Substitutions in a minibinder against a cytochrome c domain

The surface this binder covers is made mostly of loops, rich in glycine and set with a few phenylalanines and other nonpolar residues, next to a short stretch of helix bearing two asparagines. It belongs to a cytochrome c domain-containing protein from Pseudomonadota. The binder is a 63-residue minibinder that lays two helices across this patch.

Target sequence: MKKLWSIALFGLVTGISHAQTPSGKTLFGNNCAACHQAGGQGIPGAFPALKGDKFVLGDPDKVVETVIGGRGGMPTFNSSLNDTQIAAVVTFIRGEWGNNAAPVSVEQVAAVRKTVAAKEGEGGTKGN

Starting binder sequence: PLSQEEAGEITKTAFKIFTAIILEHLRRNGGDPDSPKSLRFMRRLNRIVVRFIVELQAIADAN

Modelled complex:
Amino acid sequence: MKKLWSIALFGLVTGISHAQTPSGKTLFGNNCAACHQAGGQGIPGAFPALKGDKFVLGDPDKVVETVIGGRGGMPTFNSSLNDTQIAAVVTFIRGEWGNNAAPVSVEQVAAVRKTVAAKEGEGGTKGN
Amino acid sequence: PLSQEEAGEITKTAFKIFTAIILEHLRRNGGDPDSPKSLRFMRRLNRIVVRFIVELQAIADAN
């Protein structure tokens, strides 16, 4: 069969896309650590901890929703971070500082962003 | 031209300033981040910082 000489020259293309995507650690440092701190401990009375936090360790869709839409004093990242970037930073948060929650895929982020957009289009259900 | 790395460092600095402004507001106004007064202040500040970060990223992307 002709599979023995399978394309030894393909490797040159695979490196390019990785060089341009910031890591979840870098994204956290640039966008999150000022408030939540580098150790994820937050600032008591002002910014909640992410380390060991039951909300962070729970349903990943809720964490992604919070990053996309903001919450209270936390700004929205809907317009500043794309789906790949949100997946990377939420995965970092959920797996860092002794946190041991499952990673989040780009597809999960895209689905949540679509849901958030639909709620905004309804004028927000207000939950009030 | 503005690199993605430079845009990231400026973003980090912007959020440090944002954090300091919020901490000072809370210190002056009773320390409750969930009070209606504090939420109104922080939401107004959030719109400013979000606009700044989005425009900064657009500049970096145009390179």
């Amino acid at each position: 069969m002709k599979k023995l000489w399978s394309i030894a020259l393909f490797g040159l293309v695979t490196g390019i896309s990785h060089a341009q995507t910031p890591s979840g650690k870098t994204l956290f440092g640039n966008n999150c650590a000022a408030c939540h701190q580098a150790g994820g401990q937050g600032i008591p009375g002002a910014f909640p901890a992410l380390k060991g936090d039951k909300f962070v360790l729970g349903d990943p869709d809720k964490v992604v929703e919070t990053v996309i839409g903001g919450r209270g004093g936390m700004p929205t990242f809907n317009s500043s971070l794309n789906d790949t970037q949100i997946a990377a930073v939420v995965t970092f948060i959920r797996g860092e500082w002794g946190n041991n929650a499952a990673p989040v895929s780009v597809e999960q982020v895209a689905a949540v962003r679509k849901t958030v957009a639909a709620k905004e289009g309804e004028g927000g259900t207000k939950g009030n | 031209p503005l690199s993605q790395e430079e845009a990231g460092e400026i973003t980090k600095t912007a959020f440090k300033i944002f954090t300091a402004i919020i901490l000072e507001h809370l210190r002056r106004n009773g320390g409750d981040p969930d009070s209606p007064k504090s939420l109104r202040f922080m939401r107004r500040l959030n719109r400013i910082v979000v606009r700044f970060i989005v425009e900064l990223q657009a500049i970096a992307d145009a390179n």

Nothing here is measured at the bench: every structure and every effect on binding is a model's prediction. Each step makes one substitution in the parent sequence, meaning the best design so far, and only a predicted improvement is carried forward.

Consider N46W. Asn46, on the binder's second helix, hydrogen bonds to the backbone of target Gly73 and rests against target Pro75. Relative to the parent sequence, predicted affinity is sharply lowered. The model finds no reliable placement for the variant, so there are no new contacts to read. Tryptophan is probably too bulky to sit so close to the loop. Asn46 stays.

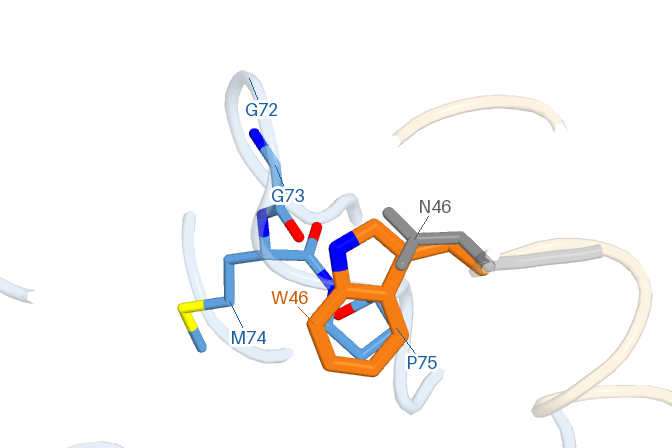
N46W laid onto the parent's pose near target Gly73 and Pro75, with the old side chain gray, the new one orange and target residues blue. The close-ups each come from a single predicted structure, whose polar contacts are dashed; some don't hold up in repeat predictions, and the text doesn't count them.

The next step is I22R, on the first helix, where the binder's Ile22 leans on target Phe47. The predicted consequence is greatly weakened binding, with no dependable bound structure. Arginine likely spoils a nonpolar contact by bringing in a charge that is costly to pull out of water. The parent sequence is unchanged.

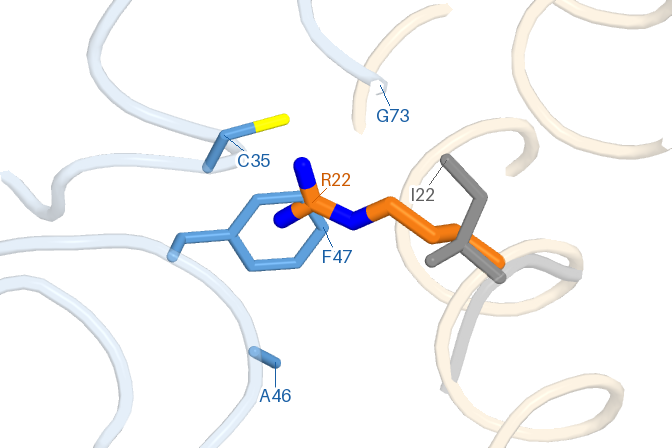
I22R overlaid on the parent's pose, with target Cys35, Ala46, Phe47 and Gly73.

Binder Thr11 only grazes target Asn30 and Asn31. When it comes to T11L, modelled binding gets much worse, and the binder's position becomes uncertain. A larger, greasy side chain may sit poorly beside two polar amides, though so light a contact hardly explains so large a loss. Thr11 is retained.

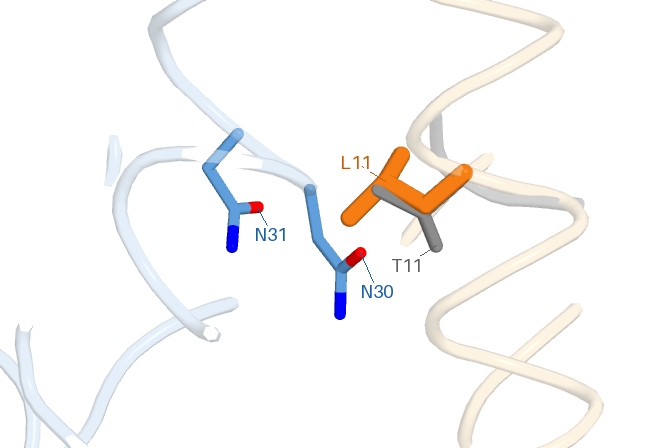
T11L overlaid on the parent's pose, beside target Asn30 and Asn31.

N46K replaces the binder asparagine that meets target Gly73 and Pro75. With lysine in place, binding is predicted to be far weaker than for the parent sequence, and no trustworthy complex emerges. Lysine can donate hydrogen bonds, so that ability alone seems insufficient: its charged tip may be a poor stand-in for a neutral amide. The substitution is dropped.

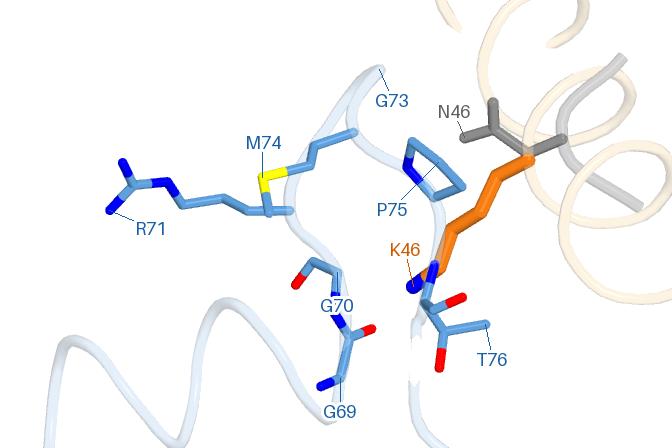
N46K superimposed on the parent's pose, along the target loop that includes Arg71, Gly73 and Pro75.

N46T puts a small, neutral, polar residue at the same contact with target Gly73 and Pro75. Where this substitution is made, computed affinity falls steeply, and the model cannot settle on a binding mode. Threonine is shorter and branches near the main chain, so its hydroxyl may not reach the target backbone. Asn46 again stays.

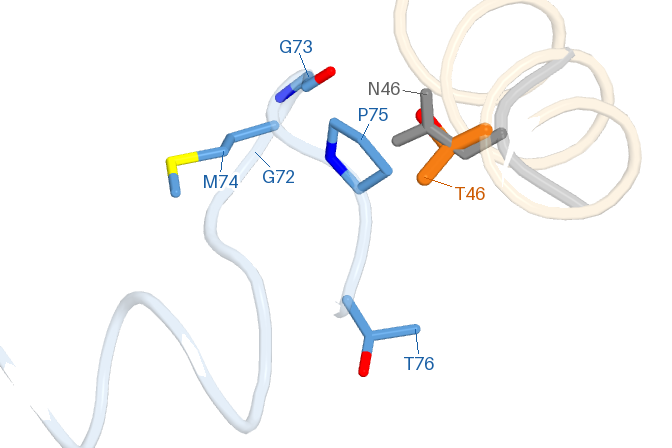
N46T superimposed on the parent's pose, with target Gly72 through Thr76.

Consider T19A, on the first helix. Binder Thr19 hydrogen bonds to the backbone of target Ala34 and touches both that residue and Phe47. Relative to the parent sequence, predicted affinity is raised. Ala19 gives up the hydrogen bond but still contacts both residues. A plausible reading is that a methyl group fits this nonpolar spot more comfortably, and that the hydroxyl's bond does little to repay its removal from water. T19A enters the parent sequence.

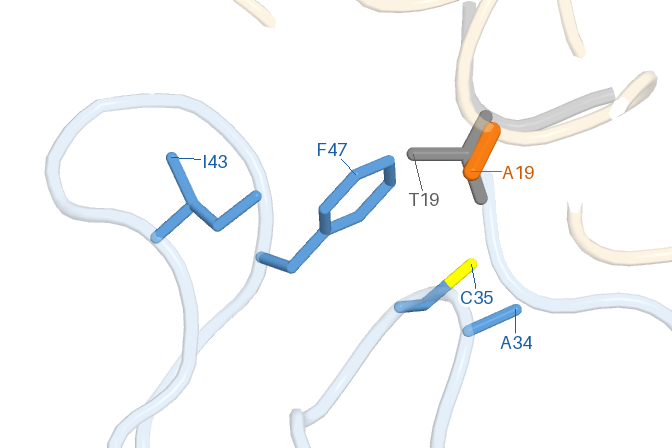
T19A with target Ala34, Cys35, Ile43 and Phe47.

V50I adds one carbon to binder Val50, a second-helix residue that brushes target Pro75 and Thr76. The expected consequence is weakened binding. Ile50 sits more fully against Pro75, and binder Gln57 gains a hydrogen bond to the backbone of target Ser80. These added contacts do not explain the loss, though the extra bulk may nudge the helix from its best position. Val50 is kept.

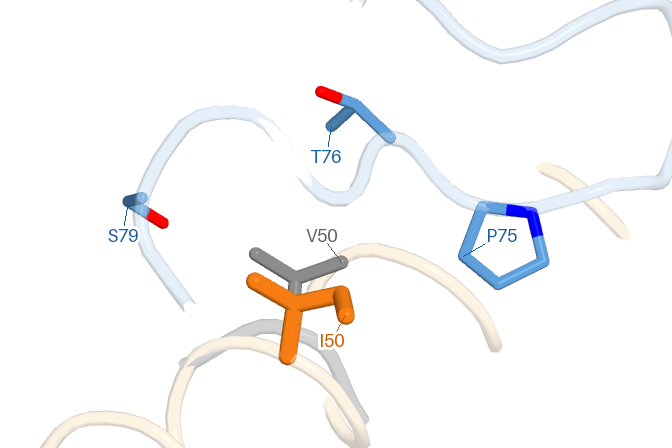
V50I with target Pro75, Thr76 and Ser79.

V50F places an aromatic ring where that valine skims target Pro75 and Thr76. Here predicted binding gets much worse. Phe50 lies against Thr76, yet the penalty exceeds that of isoleucine. The loss grows with side-chain size, which suggests there is little spare room between helix and loop. This variant is also set aside.

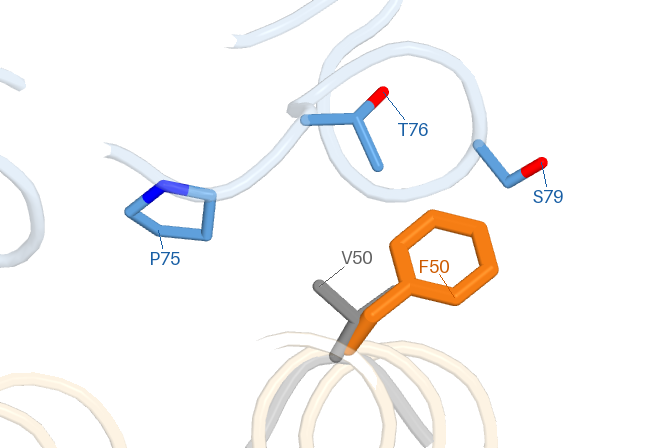
V50F beside target Pro75, Thr76 and Ser79.

G8D gives a side chain to binder Gly8, which has only a faint contact with target Asn30. With aspartate in place, modelled binding is far weaker than for the parent sequence. Asp8 touches Asn30 just as lightly, but the backbone-to-backbone hydrogen bond between binder Lys12 and target Asn30 disappears. Glycine probably lets the two main chains approach closely enough to form that bond, one helical turn away. Gly8 remains.

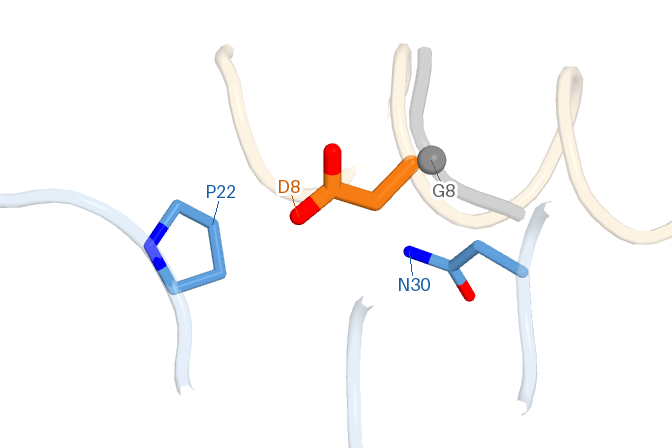
G8D with target Pro22 and Asn30.

Binder Phe15 nestles against target Asn31 and Phe77. Where F15R is made, predicted affinity drops sharply, and no convincing bound arrangement is found. Arginine is large, but its flexible, charged chain likely cannot replace a broad nonpolar ring beside the target's own phenylalanine. The parent sequence keeps Phe15.

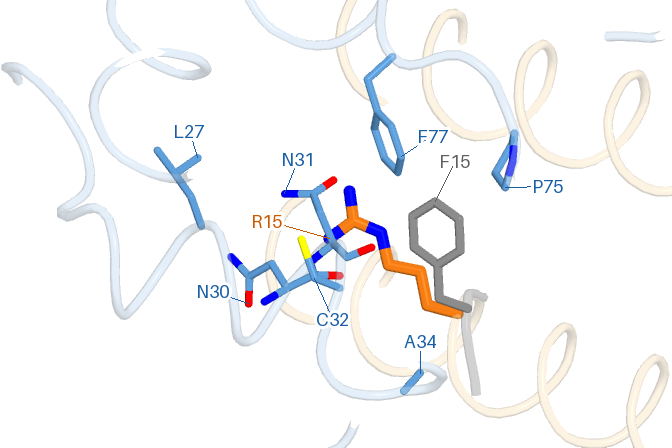
F15R laid onto the parent's pose, among target residues including Asn31, Pro75 and Phe77.

Consider L23I. Leu23, on the binder's first helix, contacts target Ile43 and Phe47. Relative to the parent sequence, computed affinity is neither clearly raised nor lowered. Ile23 holds on to Phe47 and loses Ile43, which suggests that a nonpolar side chain of this size against Phe47 is enough. With no gain to carry forward, Leu23 stays.

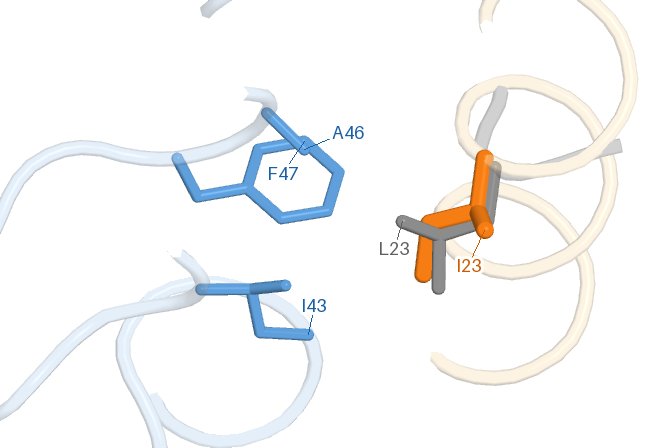
L23I with target Ile43, Ala46 and Phe47.

R47L changes binder Arg47, a second-helix residue with no persistent contact with the target. The predicted consequence is weakened binding. Leu47 makes no lasting contact either, so the interface offers no direct explanation. Losing a charge or exposing a greasy side chain may matter indirectly. Arg47 is retained.

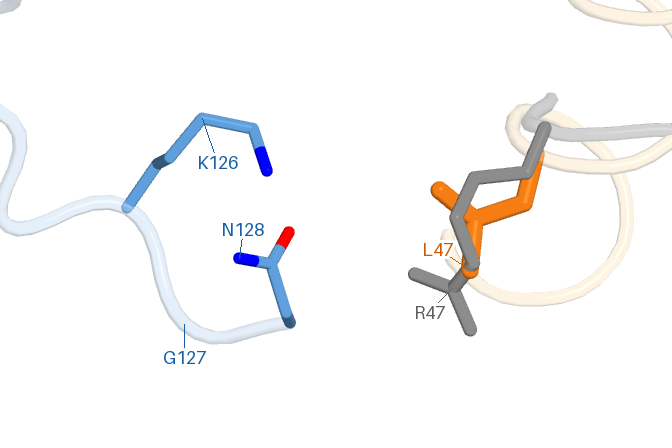
R47L with target Lys126, Gly127 and Asn128.

F15V swaps the binder ring that meets target Asn31 and Phe77 for a smaller nonpolar group. When it comes to this substitution, modelled binding gets far worse, and the variant cannot be placed with confidence. Valine presumably leaves a gap. Taken with the arginine result, this suggests that the position needs both bulk and a nonpolar face, so Phe15 stays.

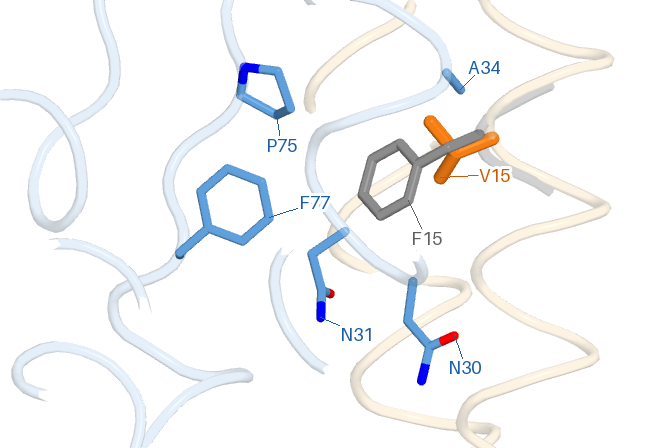
F15V overlaid on the parent's pose, near target Asn31, Ala34 and Phe77.

L23W enlarges the binder leucine lying against target Ile43 and Phe47. With tryptophan in place, binding is predicted to be much weaker than for the parent sequence, and the model yields no reliable complex. Since isoleucine is tolerated here, the likely problem is a rigid double ring too large for the space. The substitution is dropped.

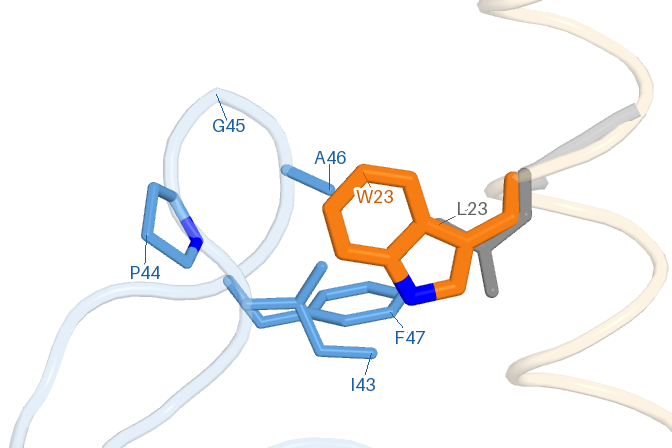
L23W superimposed on the parent's pose, along target Ile43 through Phe47.

N46Q lengthens by one carbon the binder side chain that bonds to target Gly73 and touches Pro75. Where it is made, predicted affinity is roughly preserved. Gln46 hydrogen bonds to the backbones of both Gly72 and Gly73, and rests on Gly73 and Pro75. Unlike tryptophan, lysine and threonine, glutamine retains the amide, which appears to be what this loop accepts. The extra bond brings no evident gain, and the parent sequence keeps Asn46.

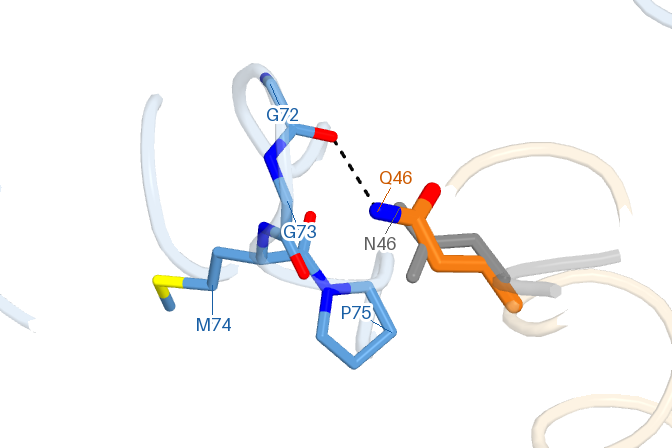
N46Q with target Gly72, Gly73, Met74 and Pro75.

Consider F18R. Phe18, on the binder's first helix, lies against target Cys35 and Pro75. Relative to the parent sequence, predicted affinity is raised. Arg18 loses Cys35 but keeps Pro75 and adds a hydrogen bond to the backbone of target Gly73. Binder Arg43 also gains one, to the backbone of target Gly72. Glycines leave their main chain accessible, so arginine probably suits this spot by running its carbon chain along the proline while its tip reaches a carbonyl oxygen. The parent sequence becomes T19A+F18R.

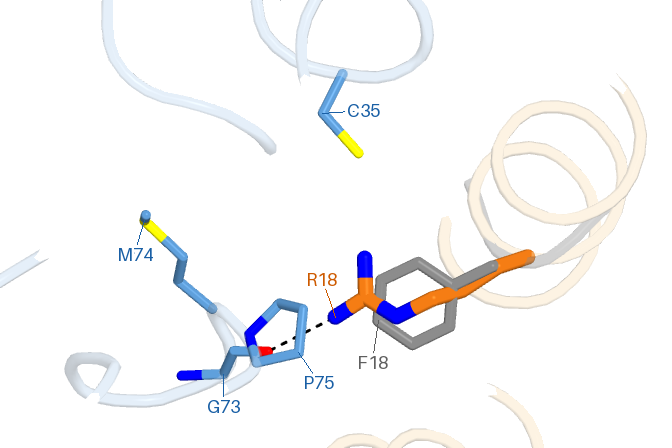
F18R with target Cys35, Gly73, Met74 and Pro75.

N46T is now made in this new background, where binder Asn46 still touches target Pro75 and shares target Gly73 with binder Arg18. The computed consequence is greatly weakened binding, again without a dependable bound structure. The arginine's bond to the same loop apparently cannot make up for the missing amide. Asn46 stays.

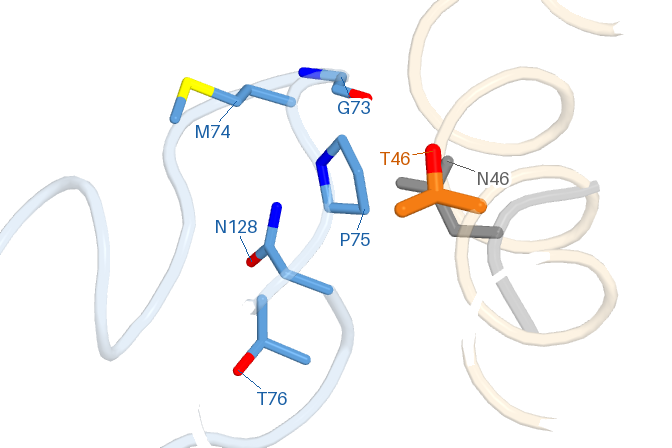
N46T laid onto the pose of the T19A+F18R parent, near target Gly73, Pro75 and Thr76.

The best design of the series is T19A+F18R. It is predicted to bind far better than the starting sequence, and its interface is modelled with confidence.

Its sequence: PLSQEEAGEITKTAFKIRAAIILEHLRRNGGDPDSPKSLRFMRRLNRIVVRFIVELQAIADAN

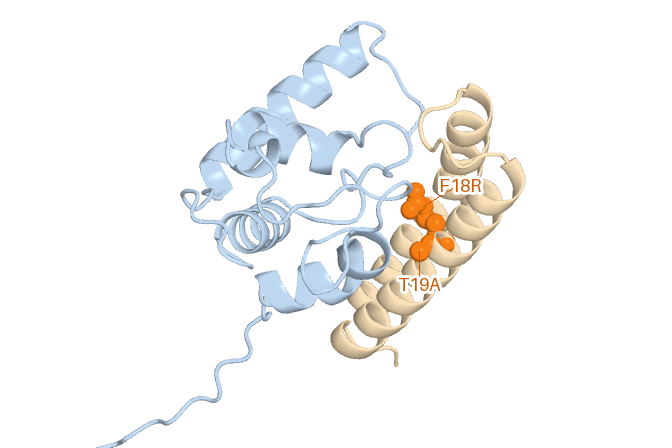
The whole final complex, with the target pale blue, the binder pale orange and the side chains from T19A+F18R as orange spheres.

On the binder's first helix, the predictions favor closely fitted nonpolar side chains: phenylalanine at 15 against target Asn31 and Phe77, and, around target Phe47, alanine at 19, isoleucine at 22 and leucine or isoleucine at 23. They also favor glycine at 8, near the backbone bond between binder Lys12 and target Asn30. Facing the target's Gly72 and Gly73, they favor side chains that hydrogen bond to the main chain: arginine at 18, accompanied by binder Arg43, and an amide at 46, either asparagine or glutamine.

The predictions argue against arginine at 15 or 22, shrinking 15 to valine, tryptophan at 23, going larger than valine at 50 and giving up the amide at 46. Leucine at 11 or 47 is also disfavored, for less clear reasons. On this surface, the fit of each side chain appears to matter more to predicted binding than simply adding contacts.